The target is an HPr family phosphocarrier protein from Ruminococcus sp.

Target sequence: MVSKKVTLVNAQGFHMRPADDFVNAVKKFPCKVTMMHNGKSVNLMNKMFIIASAIKCGQEVEIICDGPEEEAALAELTGMIENGFGE

Starting minibinder: QLPPFSDEDIEELLRDALKFIDDGAREDEDAELAIRFVRRLFREYVFSRRQARLFRRIIRKYRRARRR

Folding the sequences together gives this model.
């Protein structure tokens, strides 16, 4: 199990495109992925649940990966957030 | 507060939620999460006529599924 706390840097936060991209990236990995925001887990099944969490620029999330490819998953998923989803 | 959405974004979210309900979100918990989200959109944004029709359709389908 590996984890990292990262801060959103893109101006609109976890809006439509970032949420969709993130969910699709999670699906690529065989490990269990958990995202924590303000002490609560965020449902990663569909982008609407990430959007519902209203995670804004400057806010912190914790990404937790547990299982096969956990290190690759953590690197890619936190990298997406740290790069501001290319925005 | 939800992030800013265009009218096109709101319509996409409503169509995604409708599809989610139609595709048989059979677990009450998942369907409830989706319904809470669309109700939140309705509270926080002014819906166009099309968006209001989509919203009402989602609520009706959810209610029918619950009566089983």
């Amino acid at each position: 199990m590996v984890s990292k706390k990262v801060t959103l840097v893109n101006a609109q936060g976890f809006h439509m495109r970032p949420a969709d991209d993130f969910v699709n990236a999670v699906k690529k990995f065989p490990c269990k992925v958990t995202m924590m925001h303000n002490g609560k887990s965020v449902n990663l099944m569909n982008k609407m649940f990430i959007i519902a969490s209203a995670i804004k620029c400057g806010q912190e999330v914790e990404i937790i990966c547990d299982g096969p490819e956990e290190e690759a998953a953590l690197a890619e998923l936190t990298g997406m957030i740290e790069n501001g989803f290319g925005e | 507060q939800l992030p800013p959405f265009s009218d096109e974004d709101i319509e996409e979210l409503l169509r995604d939620a409708l599809k989610f309900i139609d595709d048989g979100a059979r677990e009450d918990e998942d369907a409830e999460l989706a319904i809470r989200f669309v109700r939140r959109l309705f509270r926080e944004y002014v819906f166009s006529r099309r968006q209001a029709r989509l919203f009402r359709r989602i609520i009706r389908k959810y209610r029918r599924a619950r009566r089983r």

All structures and binding effects described here are computed, and none has been measured.

## Round 1: L13I

With L13I, predicted affinity decreases. Leu13, in the binder's first helix, rests against the target's Met16. Isoleucine keeps that contact, but the binder's Leu2 loses its hold on target Ile51. Isoleucine branches closer to the backbone and may fit this helical site less comfortably. The starting design remains the running best.

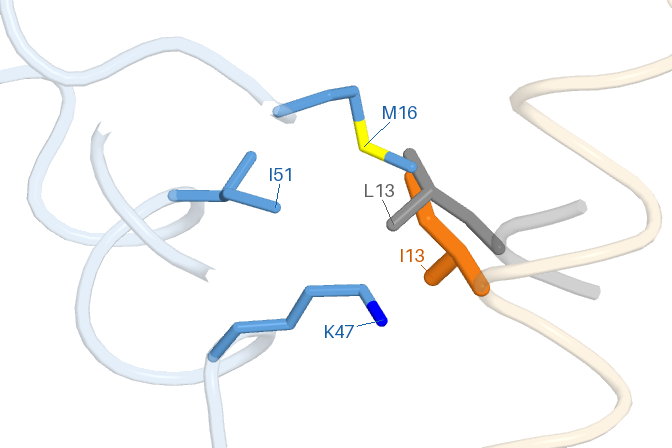
L13I with target Met16, Lys47 and Ile51, showing the old side chain in gray, the new one in orange and target residues in blue. Throughout, dashed lines are the polar contacts of just the one model drawn; the text follows the consensus of the predictions, so the two can differ.

## Round 2: P3F

P3F is expected to help. Pro3, in the binder's N-terminal loop, only grazes target His15, whereas phenylalanine reaches Phe14, His15, Ile51, Ala54 and Lys56. The ring probably covers nonpolar surface that proline leaves exposed, outweighing the loss of packing between binder Leu2 and target Ile51. This becomes the running best.

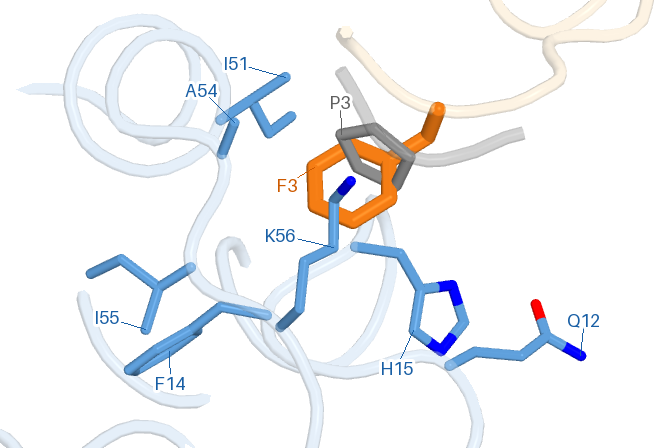
P3F with nearby target residues, including Phe14, His15, Ile51, Ala54 and Lys56.

## Round 3: L2R

The L2R variant is a poorer predicted binder. Leu2 brushes the target's Ile51, Ala52, Ala54 and Lys56, while arginine finds no lasting partner. Binder Phe3 gives up target Phe14 and Ile51 for Gln12, and binder Gln1 loses its backbone hydrogen bond to target Lys56. New contacts from binder Asp16 and Asp30 to target Asn46 and Asn43, respectively, do not compensate. Leucine may help seat the whole loop, so it stays.

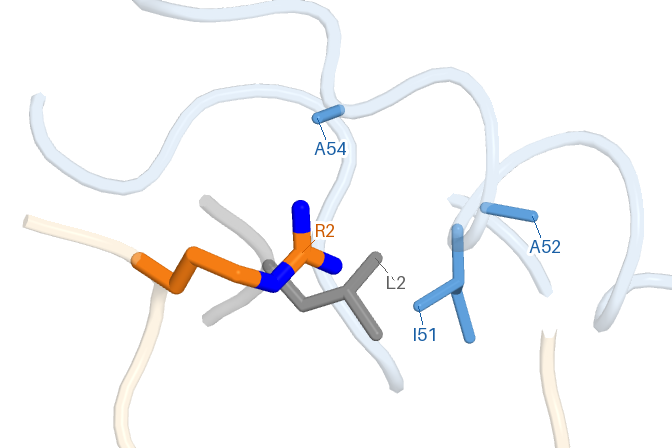
L2R with target Ile51, Ala52 and Ala54.

## Round 4: F3N

F3N is expected to hurt. Asparagine touches only target Gln12, abandoning the patch that phenylalanine covers, presumably because a small polar amide is a poor substitute for a broad ring. The binder's Gln1 also loses its bond to target Lys56, and its Phe20 comes off target Met48. Although binder Asp16 gains target Asn46 and binder Asp30 gains target Phe49, the substitution is dropped.

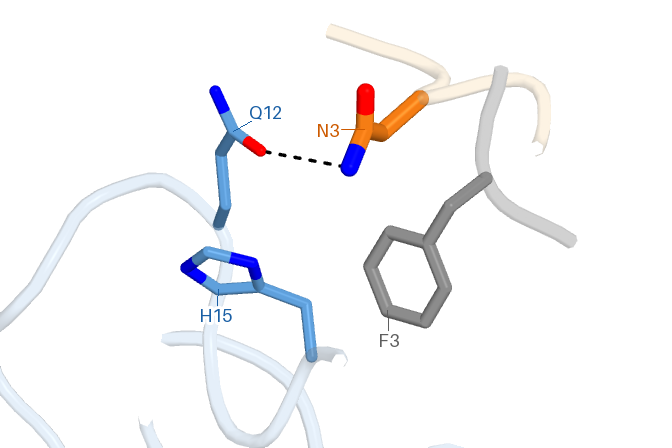
F3N with target Gln12 and His15, the old binder laid onto the new pose.

## Round 5: E12T

Predicted affinity is essentially unchanged by E12T. Glu12, in the binder's first helix, lies against target Met16 and Lys47 and forms a salt bridge with the lysine. Threonine keeps only the Met16 contact, and binder Phe5 slips off that methionine. The salt bridge thus seems dispensable, perhaps because binder Asp16 also pairs with Lys47. The running best keeps Glu12.

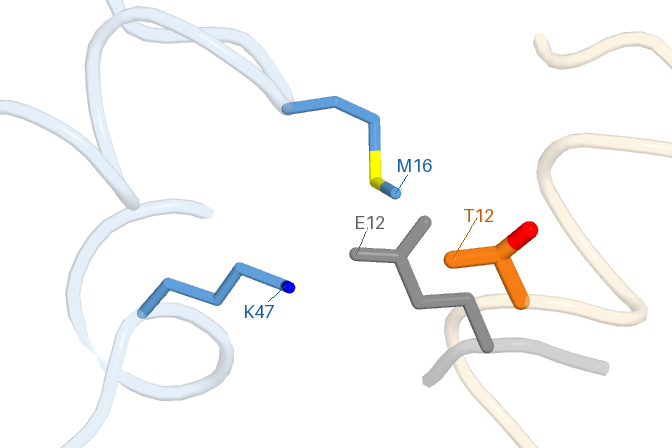
E12T with target Met16 and Lys47.

## Round 6: L33W

Predicted affinity decreases sharply with L33W. Leu33, in the binder's second helix, leans on target Phe49, and tryptophan extends that reach to Met48 and Ala52. Meanwhile, binder Ala17 loses target Met48, binder Ala34 loses target Phe49, and the bond from binder Gln1 to target Lys56 disappears. The bulky ring probably wedges apart surfaces that otherwise fit closely. It is not kept.

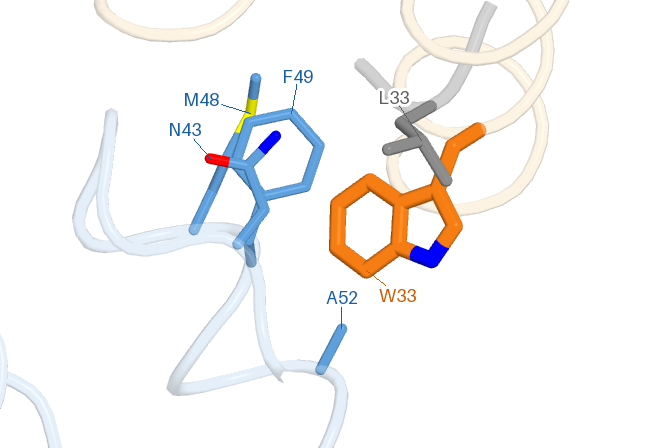
L33W with target Asn43, Met48, Phe49 and Ala52.

## Round 7: E27S

E27S gives a better predicted binder. The position lies in the loop between the binder's first two helices, and neither glutamate nor serine makes a persistent contact with the target, so the contacts do not explain the gain. Serine may suit the turn or ease repulsion among the binder's nearby acidic residues. The running best now carries P3F and E27S.

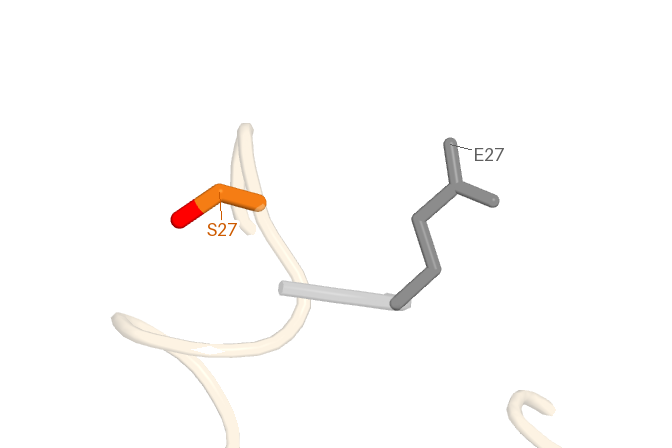
E27S with the old binder laid onto the new pose and no target residue close enough to draw.

## Round 8: F3D

F3D is far inferior by the score. The ring's contacts with target Phe14, His15, Ile51, Ala54 and Lys56 all vanish, leaving aspartate just skimming Gln12. A short, charged side chain is costly to strip of water and likely has little to offer this largely nonpolar patch, even with a lysine nearby. Phe3 stays.

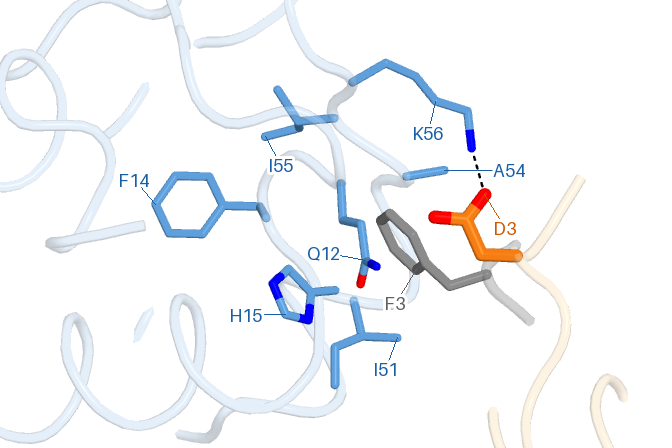
F3D with nearby target residues, including Gln12, Phe14, His15, Ile51 and Lys56.

## Round 9: L13N

Substituting L13N decreases predicted affinity. Asparagine still meets target Met16, but binder Glu12 no longer packs against target Lys47, and a new contact between binder Asp30 and target Met45 does not rescue the design. Since isoleucine also reaches Met16 and also falls short, leucine's shape and helix preference probably matter along with its hydrophobicity. Leu13 is retained.

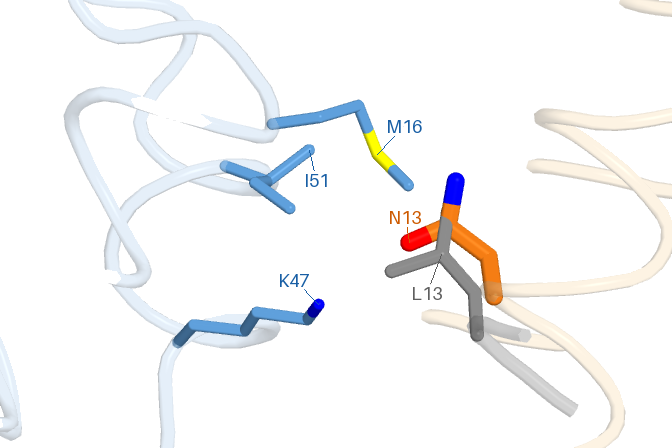
L13N with target Met16, Lys47 and Ile51.

## Round 10: D30A

The D30A variant is about level with the running best by the score. Asp30, in the binder's second helix, hydrogen-bonds to target Asn43. Alanine cannot, and comes only lightly into contact with Met45 and Phe49. The bond may be worth little because water can satisfy the same groups. With no gain, Asp30 remains.

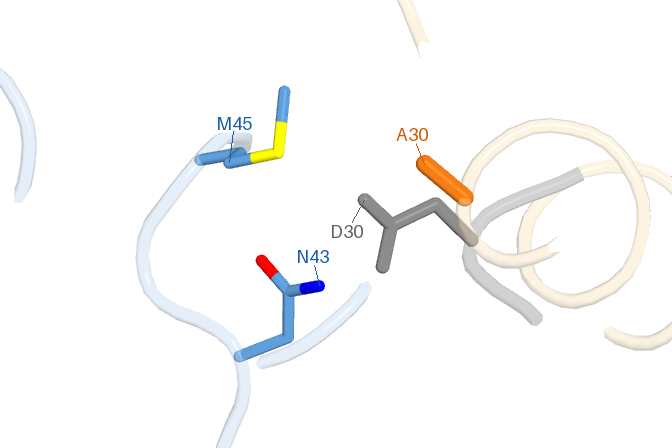
D30A with target Asn43 and Met45.

## Round 11: L33F

L33F makes a much poorer predicted binder. Like tryptophan, phenylalanine adds target Met48 and Ala52 to leucine's contact with Phe49, and again binder Ala34 loses Phe49. Binder Asp30 also loses its hydrogen bond to target Asn43. The shared pattern suggests that an aromatic ring crowds this spot, gaining contacts at its neighbors' expense. The running best is unchanged.

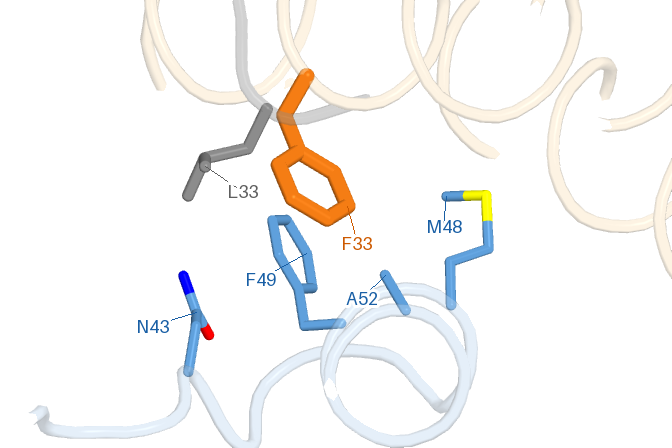
L33F with target Asn43, Met48, Phe49 and Ala52.

## Round 12: F3A

F3A is expected to hurt badly. Alanine holds none of the ring's contacts, and binder Leu2 also lets go of target Ala52. Alanine is nonpolar, so the losses with asparagine and aspartate are unlikely to reflect polarity alone. The site appears to need a side chain large enough to span it, and Phe3 is kept.

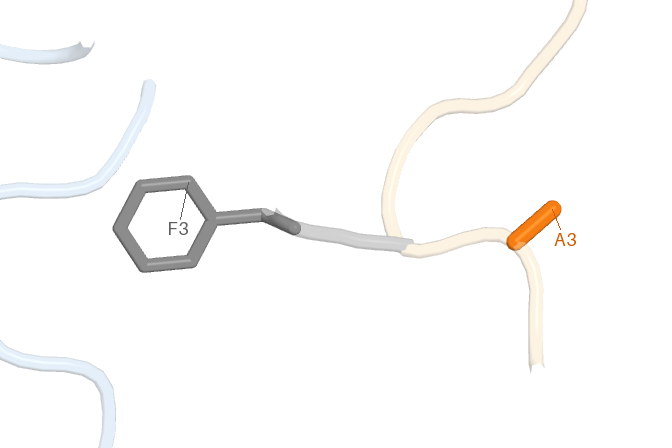
F3A with the old binder laid onto the new pose and no target residue close enough to draw.

## Round 13: E12A

E12A is inferior by the score. Alanine loses the salt bridge and packing with target Lys47 and hardly reaches Met16. Threonine also gives up Lys47, but keeps Met16 at no apparent cost. That comparison suggests that covering the methionine matters more here than the charge does. Glu12 stays in place.

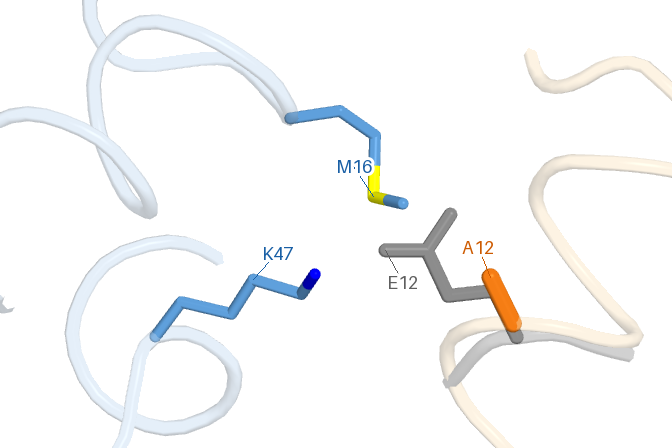
E12A with target Met16 and Lys47.

## Round 14: A34R

A34R brings a large decrease in predicted affinity. Ala34, in the binder's second helix, sits against target Met48 and Phe49. With arginine, the complex cannot be modelled reliably, so there are no new contacts to interpret. A long, charged side chain probably has no room where a methyl group meets hydrophobic surface. The substitution is discarded.

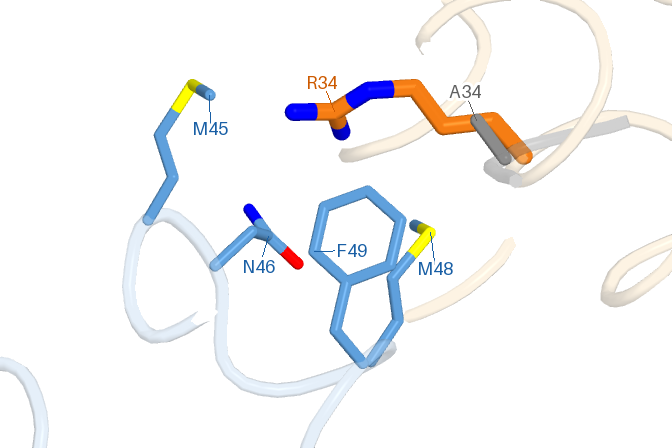
A34R with target Met45, Asn46, Met48 and Phe49.

## Round 15: L33E

Predicted affinity increases with L33E. Glutamate preserves leucine's contact with target Phe49 and also lies against Asn43, forming a hydrogen bond with it. This position seems to border both nonpolar and polar surface: a slim side chain can run along the ring and offer its carboxylate to the amide, without the crowding inferred for the aromatics. L33E joins the running best.

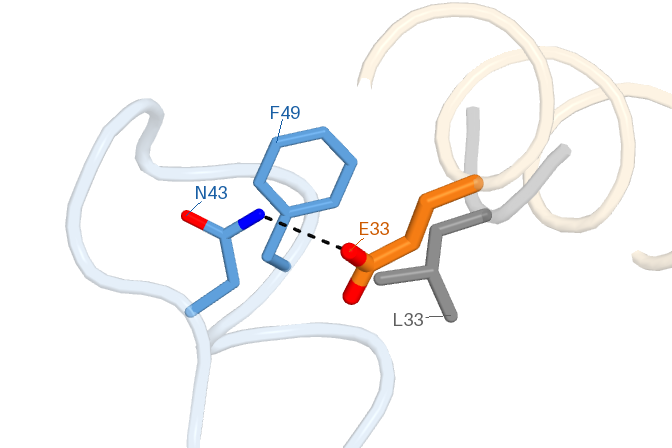
L33E with target Asn43 and Phe49.

## Round 16: R49A

R49A is expected to make little difference. Arg49 sits in the binder's third helix, and neither it nor alanine stays in touch with the target. That is consistent with a position outside the interface, and the running best keeps its arginine.

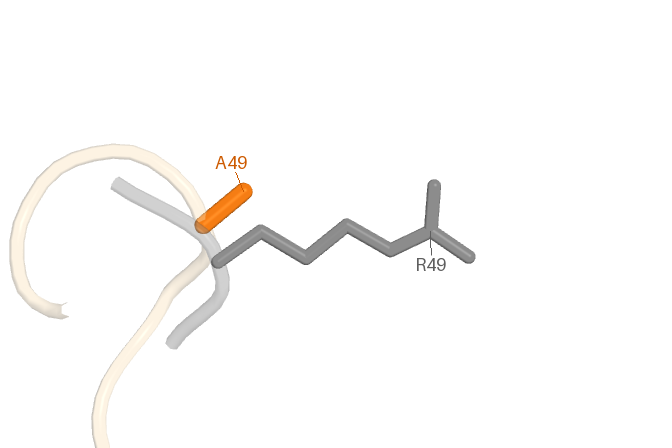
R49A, with no target residue close enough to draw.

## The final design and what the predictions favor

The best design overall carries P3F, E27S and L33E. It is a far better predicted binder than the start, and its interface is modelled with confidence.

Final sequence: QLFPFSDEDIEELLRDALKFIDDGARSDEDAEEAIRFVRRLFREYVFSRRQARLFRRIIRKYRRARRR

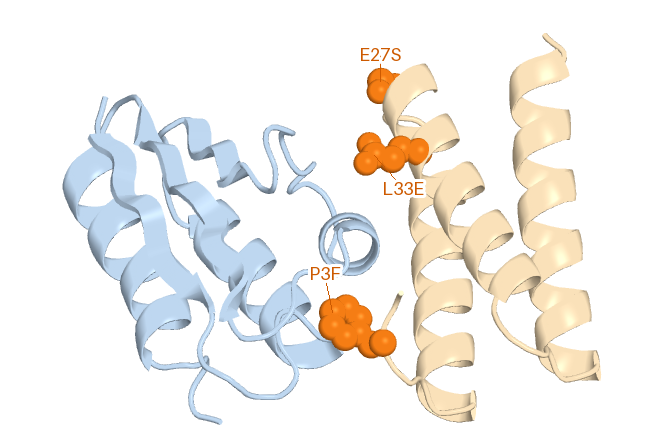
The final complex, with the target in pale blue, the binder in pale orange and the side chains that differ from the start as orange spheres.

The predictions favor a large hydrophobic ring at binder position 3, covering target Phe14, His15, Ile51, Ala54 and Lys56, with Leu2 beside it. Around target Met16, they favor leucine at binder position 13 and a side chain at 12 that reaches the methionine, such as glutamate or threonine.

Against target Met48 and Phe49, a small residue is favored at binder position 34. At 33, glutamate does best of those tried, touching Phe49 while bonding to Asn43. Serine is preferred to glutamate at 27, for reasons the contacts do not reveal.

The binder's Phe5, Phe20 and Phe37 supply further hydrophobic packing, its Asp16 pairs with target Lys47, and its Arg40 bonds to the backbone of target Ala52, though none of these is tested by substitution. The polar bonds from binder Glu12 and Asp30 each appear expendable.

In the binder, the predictions argue most strongly against alanine or aspartate at 3, aromatic bulk at 33 and arginine at 34. They also disfavor arginine at 2, asparagine at 3, alanine at 12, and isoleucine or asparagine at 13.